# Nanobody variants against a nuclear transport factor 2 family protein

Target, a nuclear transport factor 2 family protein from Actinomycetota: MSVHDDLLELERAAWKAFSSDGDSAAAFYEQVLARHVLMLLPGGLVIDDRAQIVDSMRGAPWTSFELSNERVLQLTEGSAVGAYQATARRGKSDYTALFNSTYVREGDSWRLAVHQQTPV

Starting nanobody, numbered sequentially along the chain: QVQLVESGGGLVQAGGSLRLSCAASGIIFLDYDTGWYRQAPGKERELVAGIEGPFGIKYYADSVKGRFTISRDNAKNTVYLQMNSLKPEDTAVYYCAAFKYGRDSKEYWGQGTQVTVSS

A model of the two together, with the target as the first chain:
Amino acid sequence: MSVHDDLLELERAAWKAFSSDGDSAAAFYEQVLARHVLMLLPGGLVIDDRAQIVDSMRGAPWTSFELSNERVLQLTEGSAVGAYQATARRGKSDYTALFNSTYVREGDSWRLAVHQQTPV
Amino acid sequence: QVQLVESGGGLVQAGGSLRLSCAASGIIFLDYDTGWYRQAPGKERELVAGIEGPFGIKYYADSVKGRFTISRDNAKNTVYLQMNSLKPEDTAVYYCAAFKYGRDSKEYWGQGTQVTVSS
């Protein structure tokens, strides 16, 4: 599989985990986060605490999601960016944002190093 | 109509504890960035603690880390702030707030609850 397919498969797996239960989402992220991680989230929030990130994935599951406009930019042999728009629904509201996920190689695996969300 | 209603404020001695509650109607906190802000007389309103809505990430001001804990009860649509080891410097009006960012951004505030910490 190409780097493009690998990164997008990882992002889709993350969204499937967000749509199942909180323990599954936390378990997925514990495996996928790089040694050093940085999240830039709405409202000027900057988070780099792995335990806090994993614990936060125990939120209520999304009932549906849709990804669109997927693209991958490979920066080096060991680094690449996946980007897309996601629309997700939970309860009576939805969340739509542009997503940027930067992966680095750690051994034979792609690991999430930087994550950014821009709500639309 | 959206309402955020704070409760649990009051007078407490230094070293004591208080638990603030914020109940929402007209919105579901799970879908919003929510948090507690405070404002002392003559000072700017400042962030105390928050929960990032989409993924539930918690964050705290440096001045309260290790002493304050934010939590959310989705079934009760209520956000809490447990305040331990209170100091006179924590004296302020505490406001609950909810934000949703994007094309149709939203911003809601409660009326505030007074917290007074005596020495």

All structures and binding effects here were computed, and experiments might show otherwise.

## CDR2 and its neighboring loops

The first variant combined T34V in CDR1 with G53Q in CDR2, and predicted binding was greatly improved. Binder position 34 made no stable target contact as either threonine or valine. Gly53 had only grazed target Arg90, while Gln53 brushed target Trp62, Ser93, Asp94 and Tyr95. Next door, binder Pro54 switched its backbone hydrogen bond from target Arg90 to Trp62. The loop may have settled differently, though neither replacement could be credited alone. This variant became the template, the design on which further replacements were made.

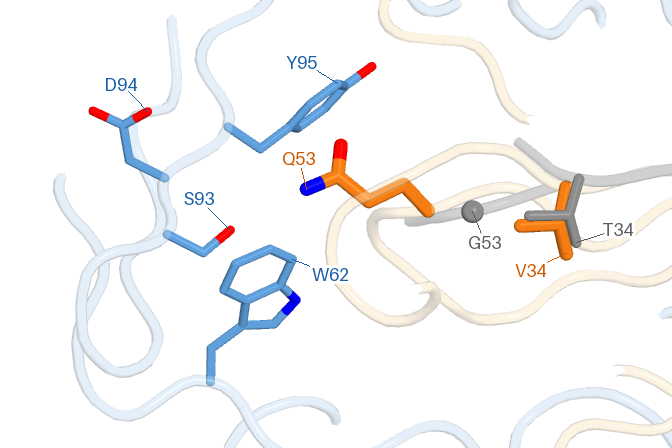
G53Q and T34V with target Trp62, Ser93, Asp94 and Tyr95, showing old side chains in gray, new ones in orange and target residues in blue. In every panel, a dashed line is a polar contact in that particular model; a bond that most other predictions lack is treated as absent in the text.

D31R in CDR1 with P54Y in CDR2 was predicted to weaken binding severely. Binder Asp31 had formed a salt bridge with target Arg90 and a hydrogen bond to Ser93, while binder Pro54 rested against target Tyr95. The variant could not be placed reliably, so its contacts were unknown. Reversing a charge beside an arginine was one plausible cost.

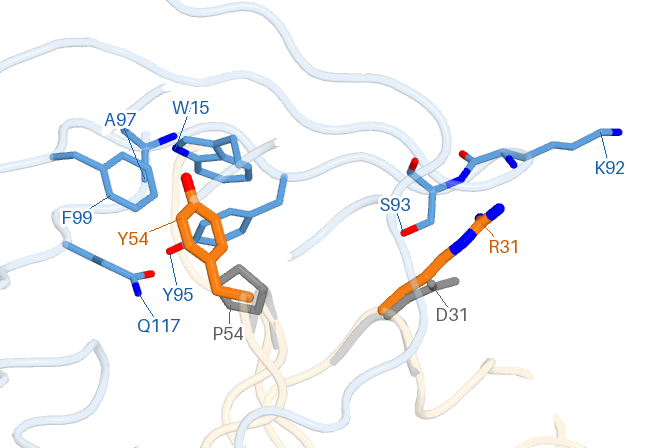
P54Y and D31R laid onto the earlier pose, with target Trp15, Lys92, Ser93, Tyr95 and Phe99.

Shortening a CDR2 acid by E52D reduced predicted binding. Binder Glu52 had touched target Leu41 and hydrogen-bonded to Gln117. Aspartate kept only the leucine contact, probably for lack of reach. Some contacts appeared elsewhere, but the salt bridge from binder Asp31 to target Arg90 was lost.

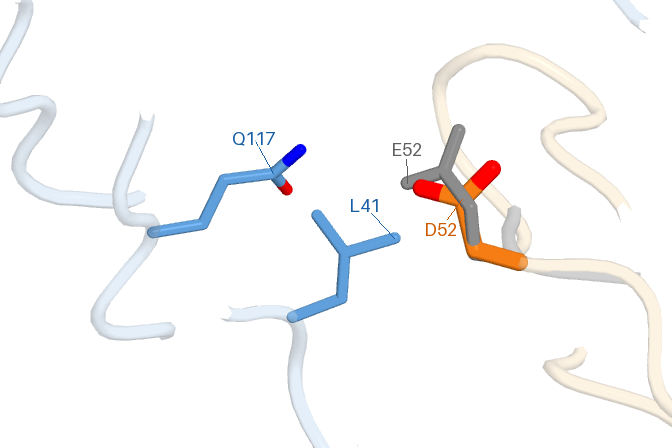
E52D beside target Leu41 and Gln117.

With D33S in CDR1 and G102L in CDR3, predicted binding fell sharply. Binder Asp33 had only skimmed target Pro42, as binder Gly102 had target Pro119 and Val120, and no dependable pose emerged afterward. Such faint contacts did not explain the loss, although either original residue might have supported loop shape.

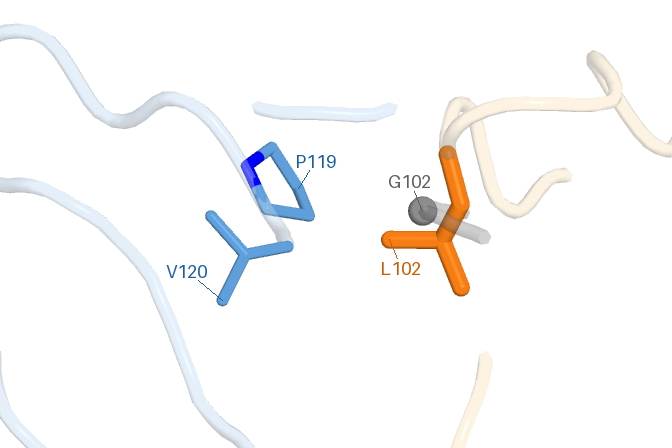
G102L near target Pro119 and Val120.

## CDR2 along the target's hydrophobic surface

I57L in CDR2 and R103S in CDR3 left predicted binding essentially unchanged. Binder Leu57 kept the isoleucine's contacts with target Met39, Leu41 and Met57 and added Ile53, consistent with a surface that accepts either aliphatic shape. Binder position 103 stayed in marginal contact with target Val120. Neither replacement was carried forward.

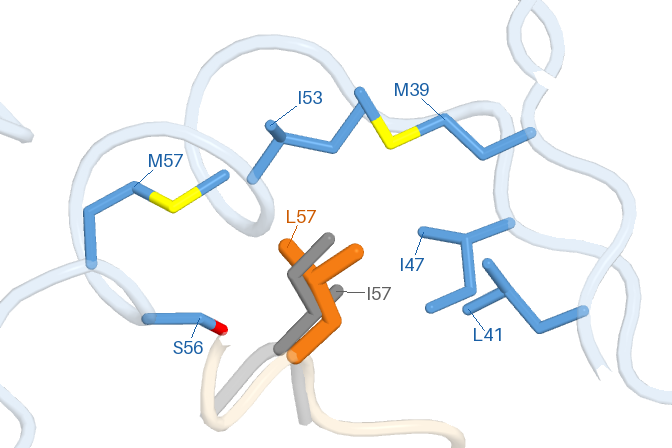
I57L among target Met39, Leu41, Ile53 and Met57.

Pairing F55Y in CDR2 with Y101A in CDR3 greatly reduced predicted binding. Binder Phe55 had nestled against target Trp15, Phe18 and Phe99, and binder Tyr101 had covered target Pro42, Gly43 and Pro119. The variant's placement was uncertain. A hydroxyl added among aromatic rings, a ring removed from the second patch, or both could have been responsible.

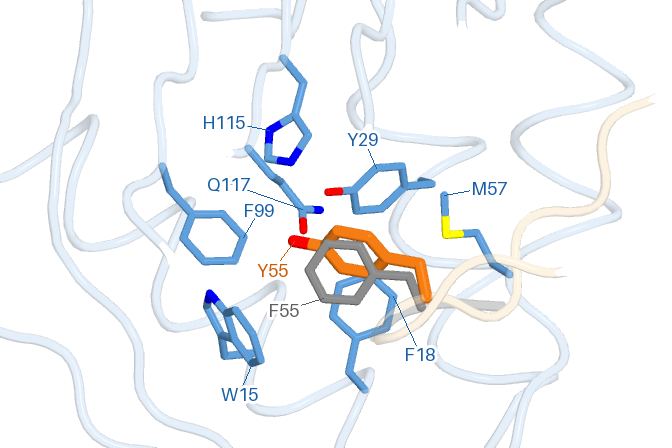
F55Y with target Trp15, Phe18, Tyr29, Met57 and Phe99.

The CDR2 pair I57L and Y59K was predicted to weaken binding substantially. The nanobody adopted a different pose, with its position 57 moving from target Met39, Leu41 and Met57 to Pro42, Trp62 and Tyr95. Binder Tyr59 had lain against target Leu45 and Ile47, whereas lysine found no lasting partner. Since I57L had been tolerated in another pair, placing a charge at this nonpolar patch seemed the likelier cause.

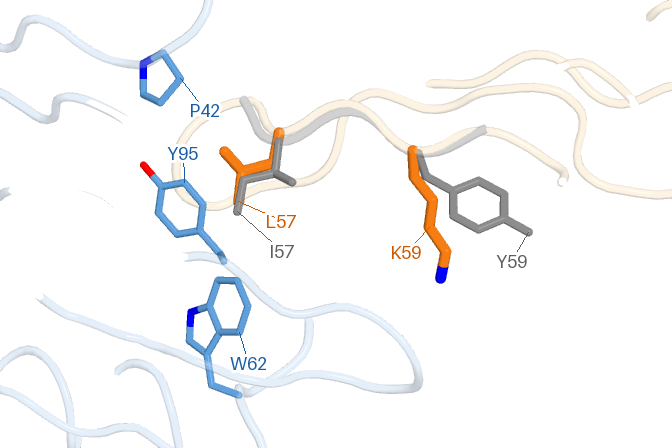
I57L and Y59K with target Pro42, Trp62 and Tyr95, the old binder laid onto the new pose.

Predicted binding was also far lower for F55Y with K58P, both in CDR2, and no trustworthy pose was found. Binder Lys58 had leaned on target Ser56 and made backbone hydrogen bonds to Gln52 and Ser56. Proline restricts the backbone and lacks an amide hydrogen, so it could have disrupted these. Tyrosine at binder position 55 was again suspect, but had not been isolated.

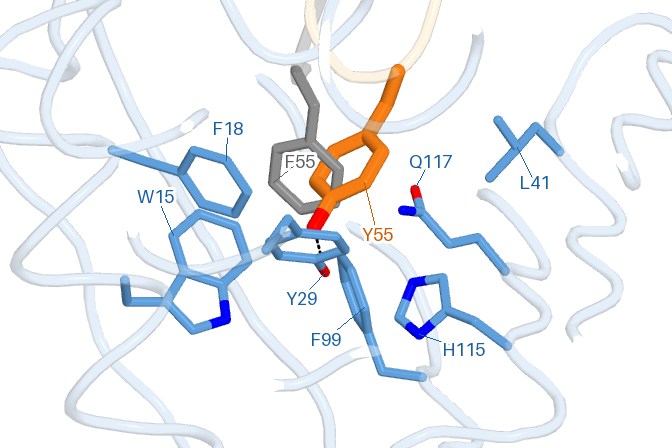
F55Y with target Trp15, Phe18, Leu41, Phe99 and Gln117.

F55M alone made little difference to predicted binding. This CDR2 side chain kept target Phe18 but traded Trp15 and Phe99 for Met39 and Met57, suggesting that a flexible nonpolar group could stand in for the ring. Elsewhere, binder Glu52 gained contact with target Leu45, while binder Asp31 lost its polar links to target Arg90 and Ser93. The template was retained.

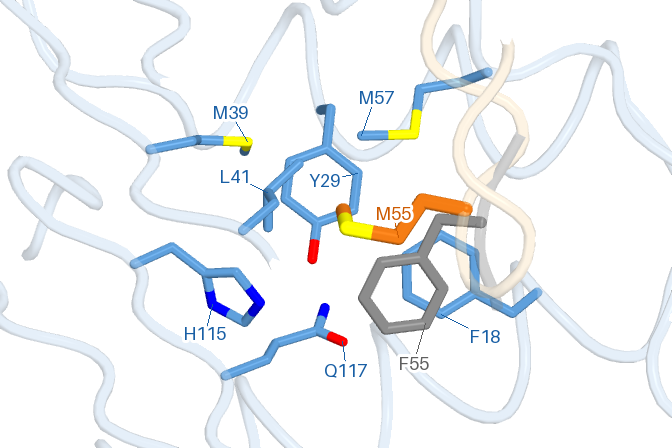
F55M among target Phe18, Tyr29, Met39 and Met57.

Two adjacent CDR2 replacements, P54L and F55L, were predicted to strengthen binding. Binder Leu54 preserved the proline's contact with target Tyr95 and its backbone hydrogen bond to Trp62, and added packing against Trp15, Trp62 and Phe99. Binder Leu55 lay against target Phe18 and Met57. Position 54 thus appeared to take over part of the aromatic pocket once covered by its neighbor. Both leucines entered the template.

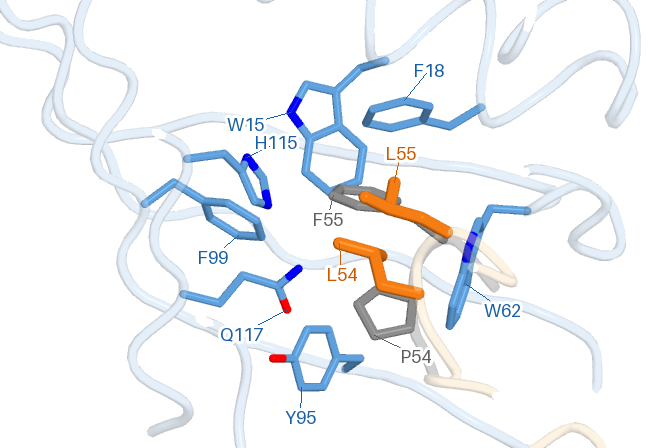
P54L and F55L with target Trp15, Phe18, Trp62, Tyr95 and Phe99.

E52W put a bulky ring into CDR2 and lowered predicted binding. The tryptophan kept the glutamate's contact with target Leu41, reached Leu45 and hydrogen-bonded to the Pro42 backbone. However, binder Leu30 lost target Ala60, and binder Ile57 lost target Met39. Making room for the ring may have disturbed the fit elsewhere.

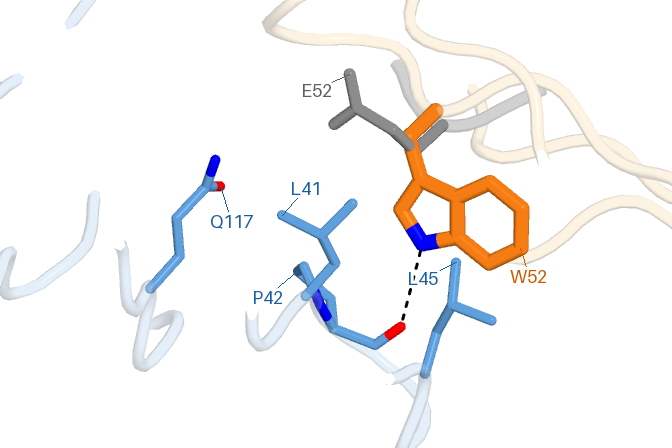
E52W beside target Leu41, Pro42, Leu45 and Gln117.

For Y59R in CDR2 with R103K in CDR3, predicted binding was reduced. Binder Arg59 still touched target Leu45, and binder Lys103 formed a backbone-to-backbone hydrogen bond with target Val120, which the original arginine had only grazed. The contacts offered no clear explanation, though a charged side chain may again have suited the target leucine less well than tyrosine did.

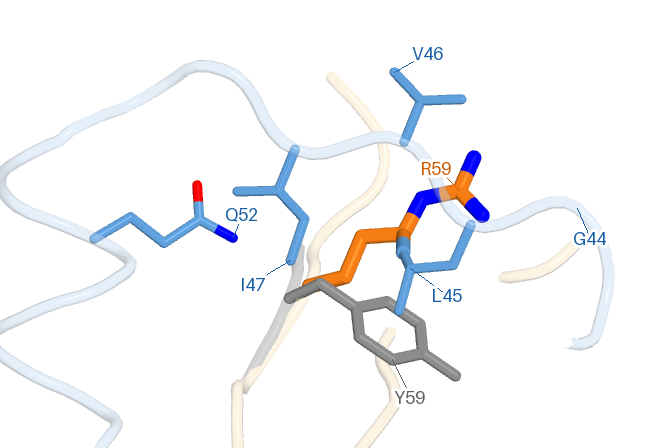
Y59R near target Leu45, Val46, Ile47 and Gln52.

## The target's Arg90 loop and aromatic pocket

On its own, D31R in CDR1 was predicted to weaken binding greatly. Both the old and new side chains rested against target Ser93, and the contact that disappeared was between binder Ile57 and target Met39. This hardly accounted for so large an effect. Repulsion from the target loop carrying Arg90 and Lys92 was a reasonable inference, and fitted the earlier variant containing D31R.

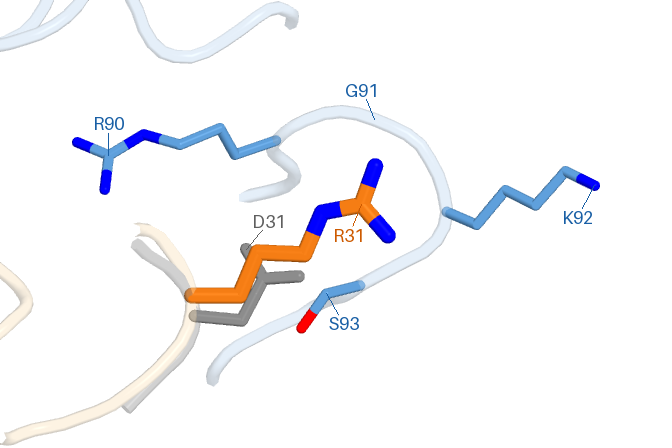
D31R beside target Arg90, Gly91, Lys92 and Ser93.

The CDR2 replacement L54F improved predicted binding. Binder Phe54 retained the leucine's contacts with target Trp15, Trp62, Tyr95 and Phe99 and extended to Phe18 and Gln117. Its backbone bonded to target Arg90 as well as Trp62. The larger ring probably filled the aromatic pocket more completely. In CDR1, Ile28 gained contact with target Lys92, and binder Asp31 hydrogen-bonded to that lysine's backbone. This variant became the template.

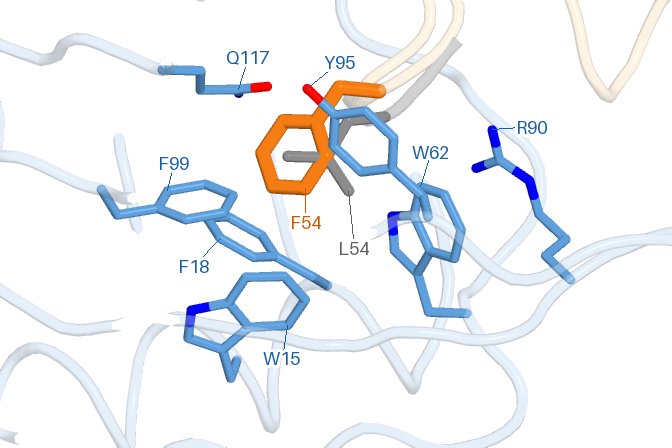
L54F among target Trp15, Phe18, Trp62, Tyr95, Phe99 and Gln117.

## CDR3 and the interface rim

Y101M in CDR3 brought a large drop in predicted binding. Methionine still reached target Pro42 and Pro119 but no longer touched Gly43, and binder Lys58 lost its hydrogen bond and packing with target Ser56. Flat aromatic rings often stack well against proline and glycine, which a thin, flexible chain may have been unable to reproduce.

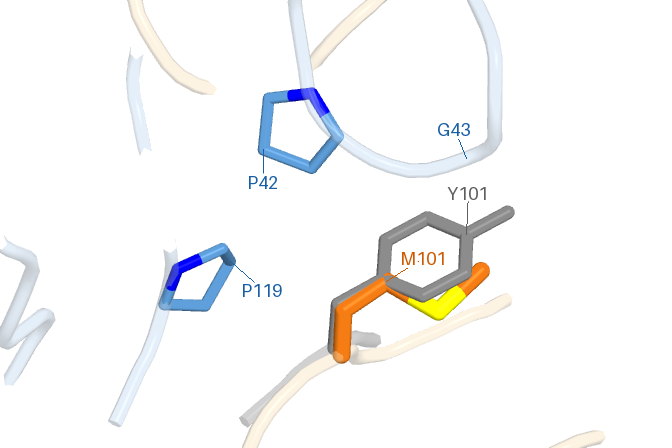
Y101M with target Pro42, Gly43 and Pro119.

Together, D33E in CDR1 and G102Y in CDR3 were predicted to weaken binding markedly. Binder position 33 remained in faint contact with target Pro42 and now also brushed Leu45. Binder Tyr102 pressed against target Pro119, which glycine had only skimmed, but binder Tyr101 lost that same partner. Binder Gln53 and Phe54 also lost hydrogen bonds to target Arg90. The new ring may have displaced its neighbor, though the two replacements were not separated.

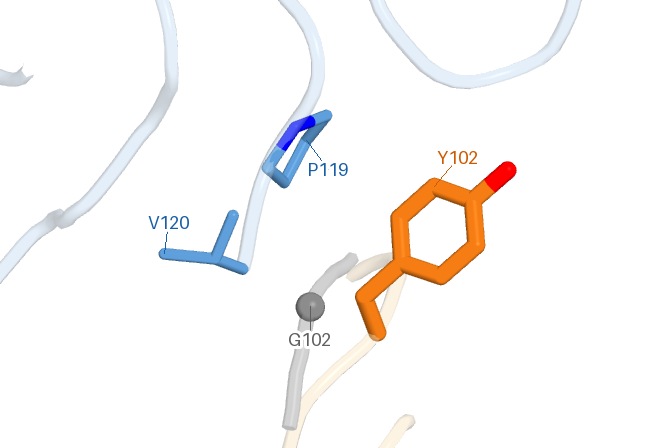
G102Y near target Pro119 and Val120.

A variant carrying G56L in CDR2 and K100Y in CDR3 showed reduced predicted binding. Binder Leu56 packed against target Gly59 and Ala60, on a loop that glycine had touched lightly, but binder Leu55 lost its backbone hydrogen bond to target Arg58 and its contact with Tyr29. Binder Tyr100 gave up the lysine's hydrogen bond to target Ser93 and merely brushed Asp94. The added packing apparently did not offset these losses.

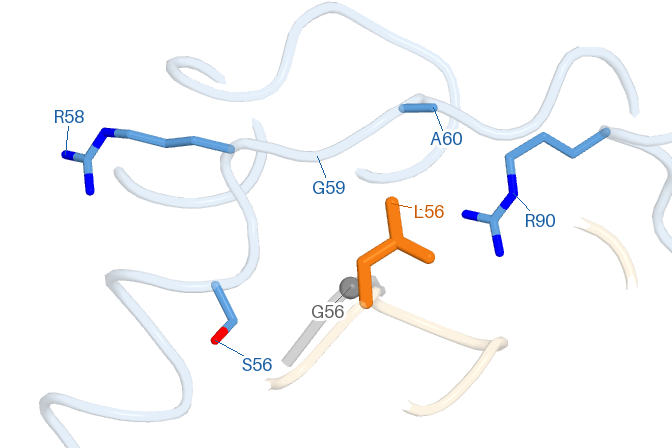
G56L beside target Ser56, Arg58, Gly59, Ala60 and Arg90.

## The whole interface

The best design carried T34V, G53Q, P54F and F55L. Its interface was modelled with confidence, and its predicted binding was far stronger than that of the starting nanobody.

Final sequence: QVQLVESGGGLVQAGGSLRLSCAASGIIFLDYDVGWYRQAPGKERELVAGIEQFLGIKYYADSVKGRFTISRDNAKNTVYLQMNSLKPEDTAVYYCAAFKYGRDSKEYWGQGTQVTVSS

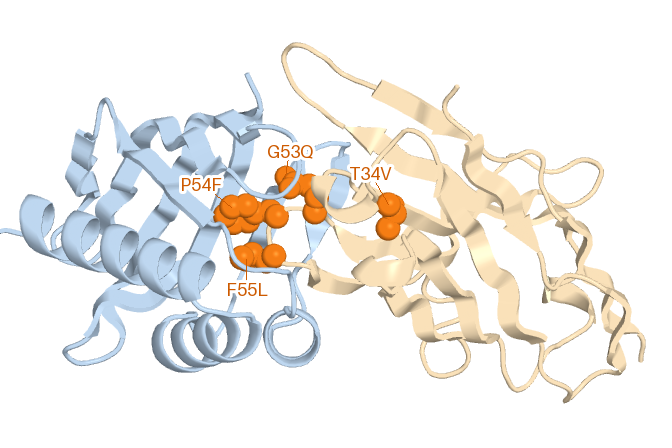
The final complex, with the target pale blue, the binder pale orange and side chains that differ from the start as orange spheres.

The predictions favored an interface built around a hydrophobic CDR2. Binder position 54 did best as phenylalanine, in the pocket lined by target Trp15, Phe18, Trp62, Tyr95 and Phe99. Nonpolar side chains suited binder positions 55 and 57, with some freedom of shape, while backbone hydrogen bonds tied the loop to the target. Glutamate was preferred at binder position 52 over aspartate or tryptophan, and Val34 and Gln53 were favored as a pair.

Around this center, the predictions favored an acid at binder position 31, facing the target's basic loop, and tyrosine at 101, over target Pro42, Gly43 and Pro119. Arginine at the former and methionine at the latter were each strongly disfavored alone. Paired replacements gave less certain grounds for avoiding a positive charge in place of binder Tyr59, tyrosine at 55, proline at 58, and bulky side chains in place of Gly56 or Gly102.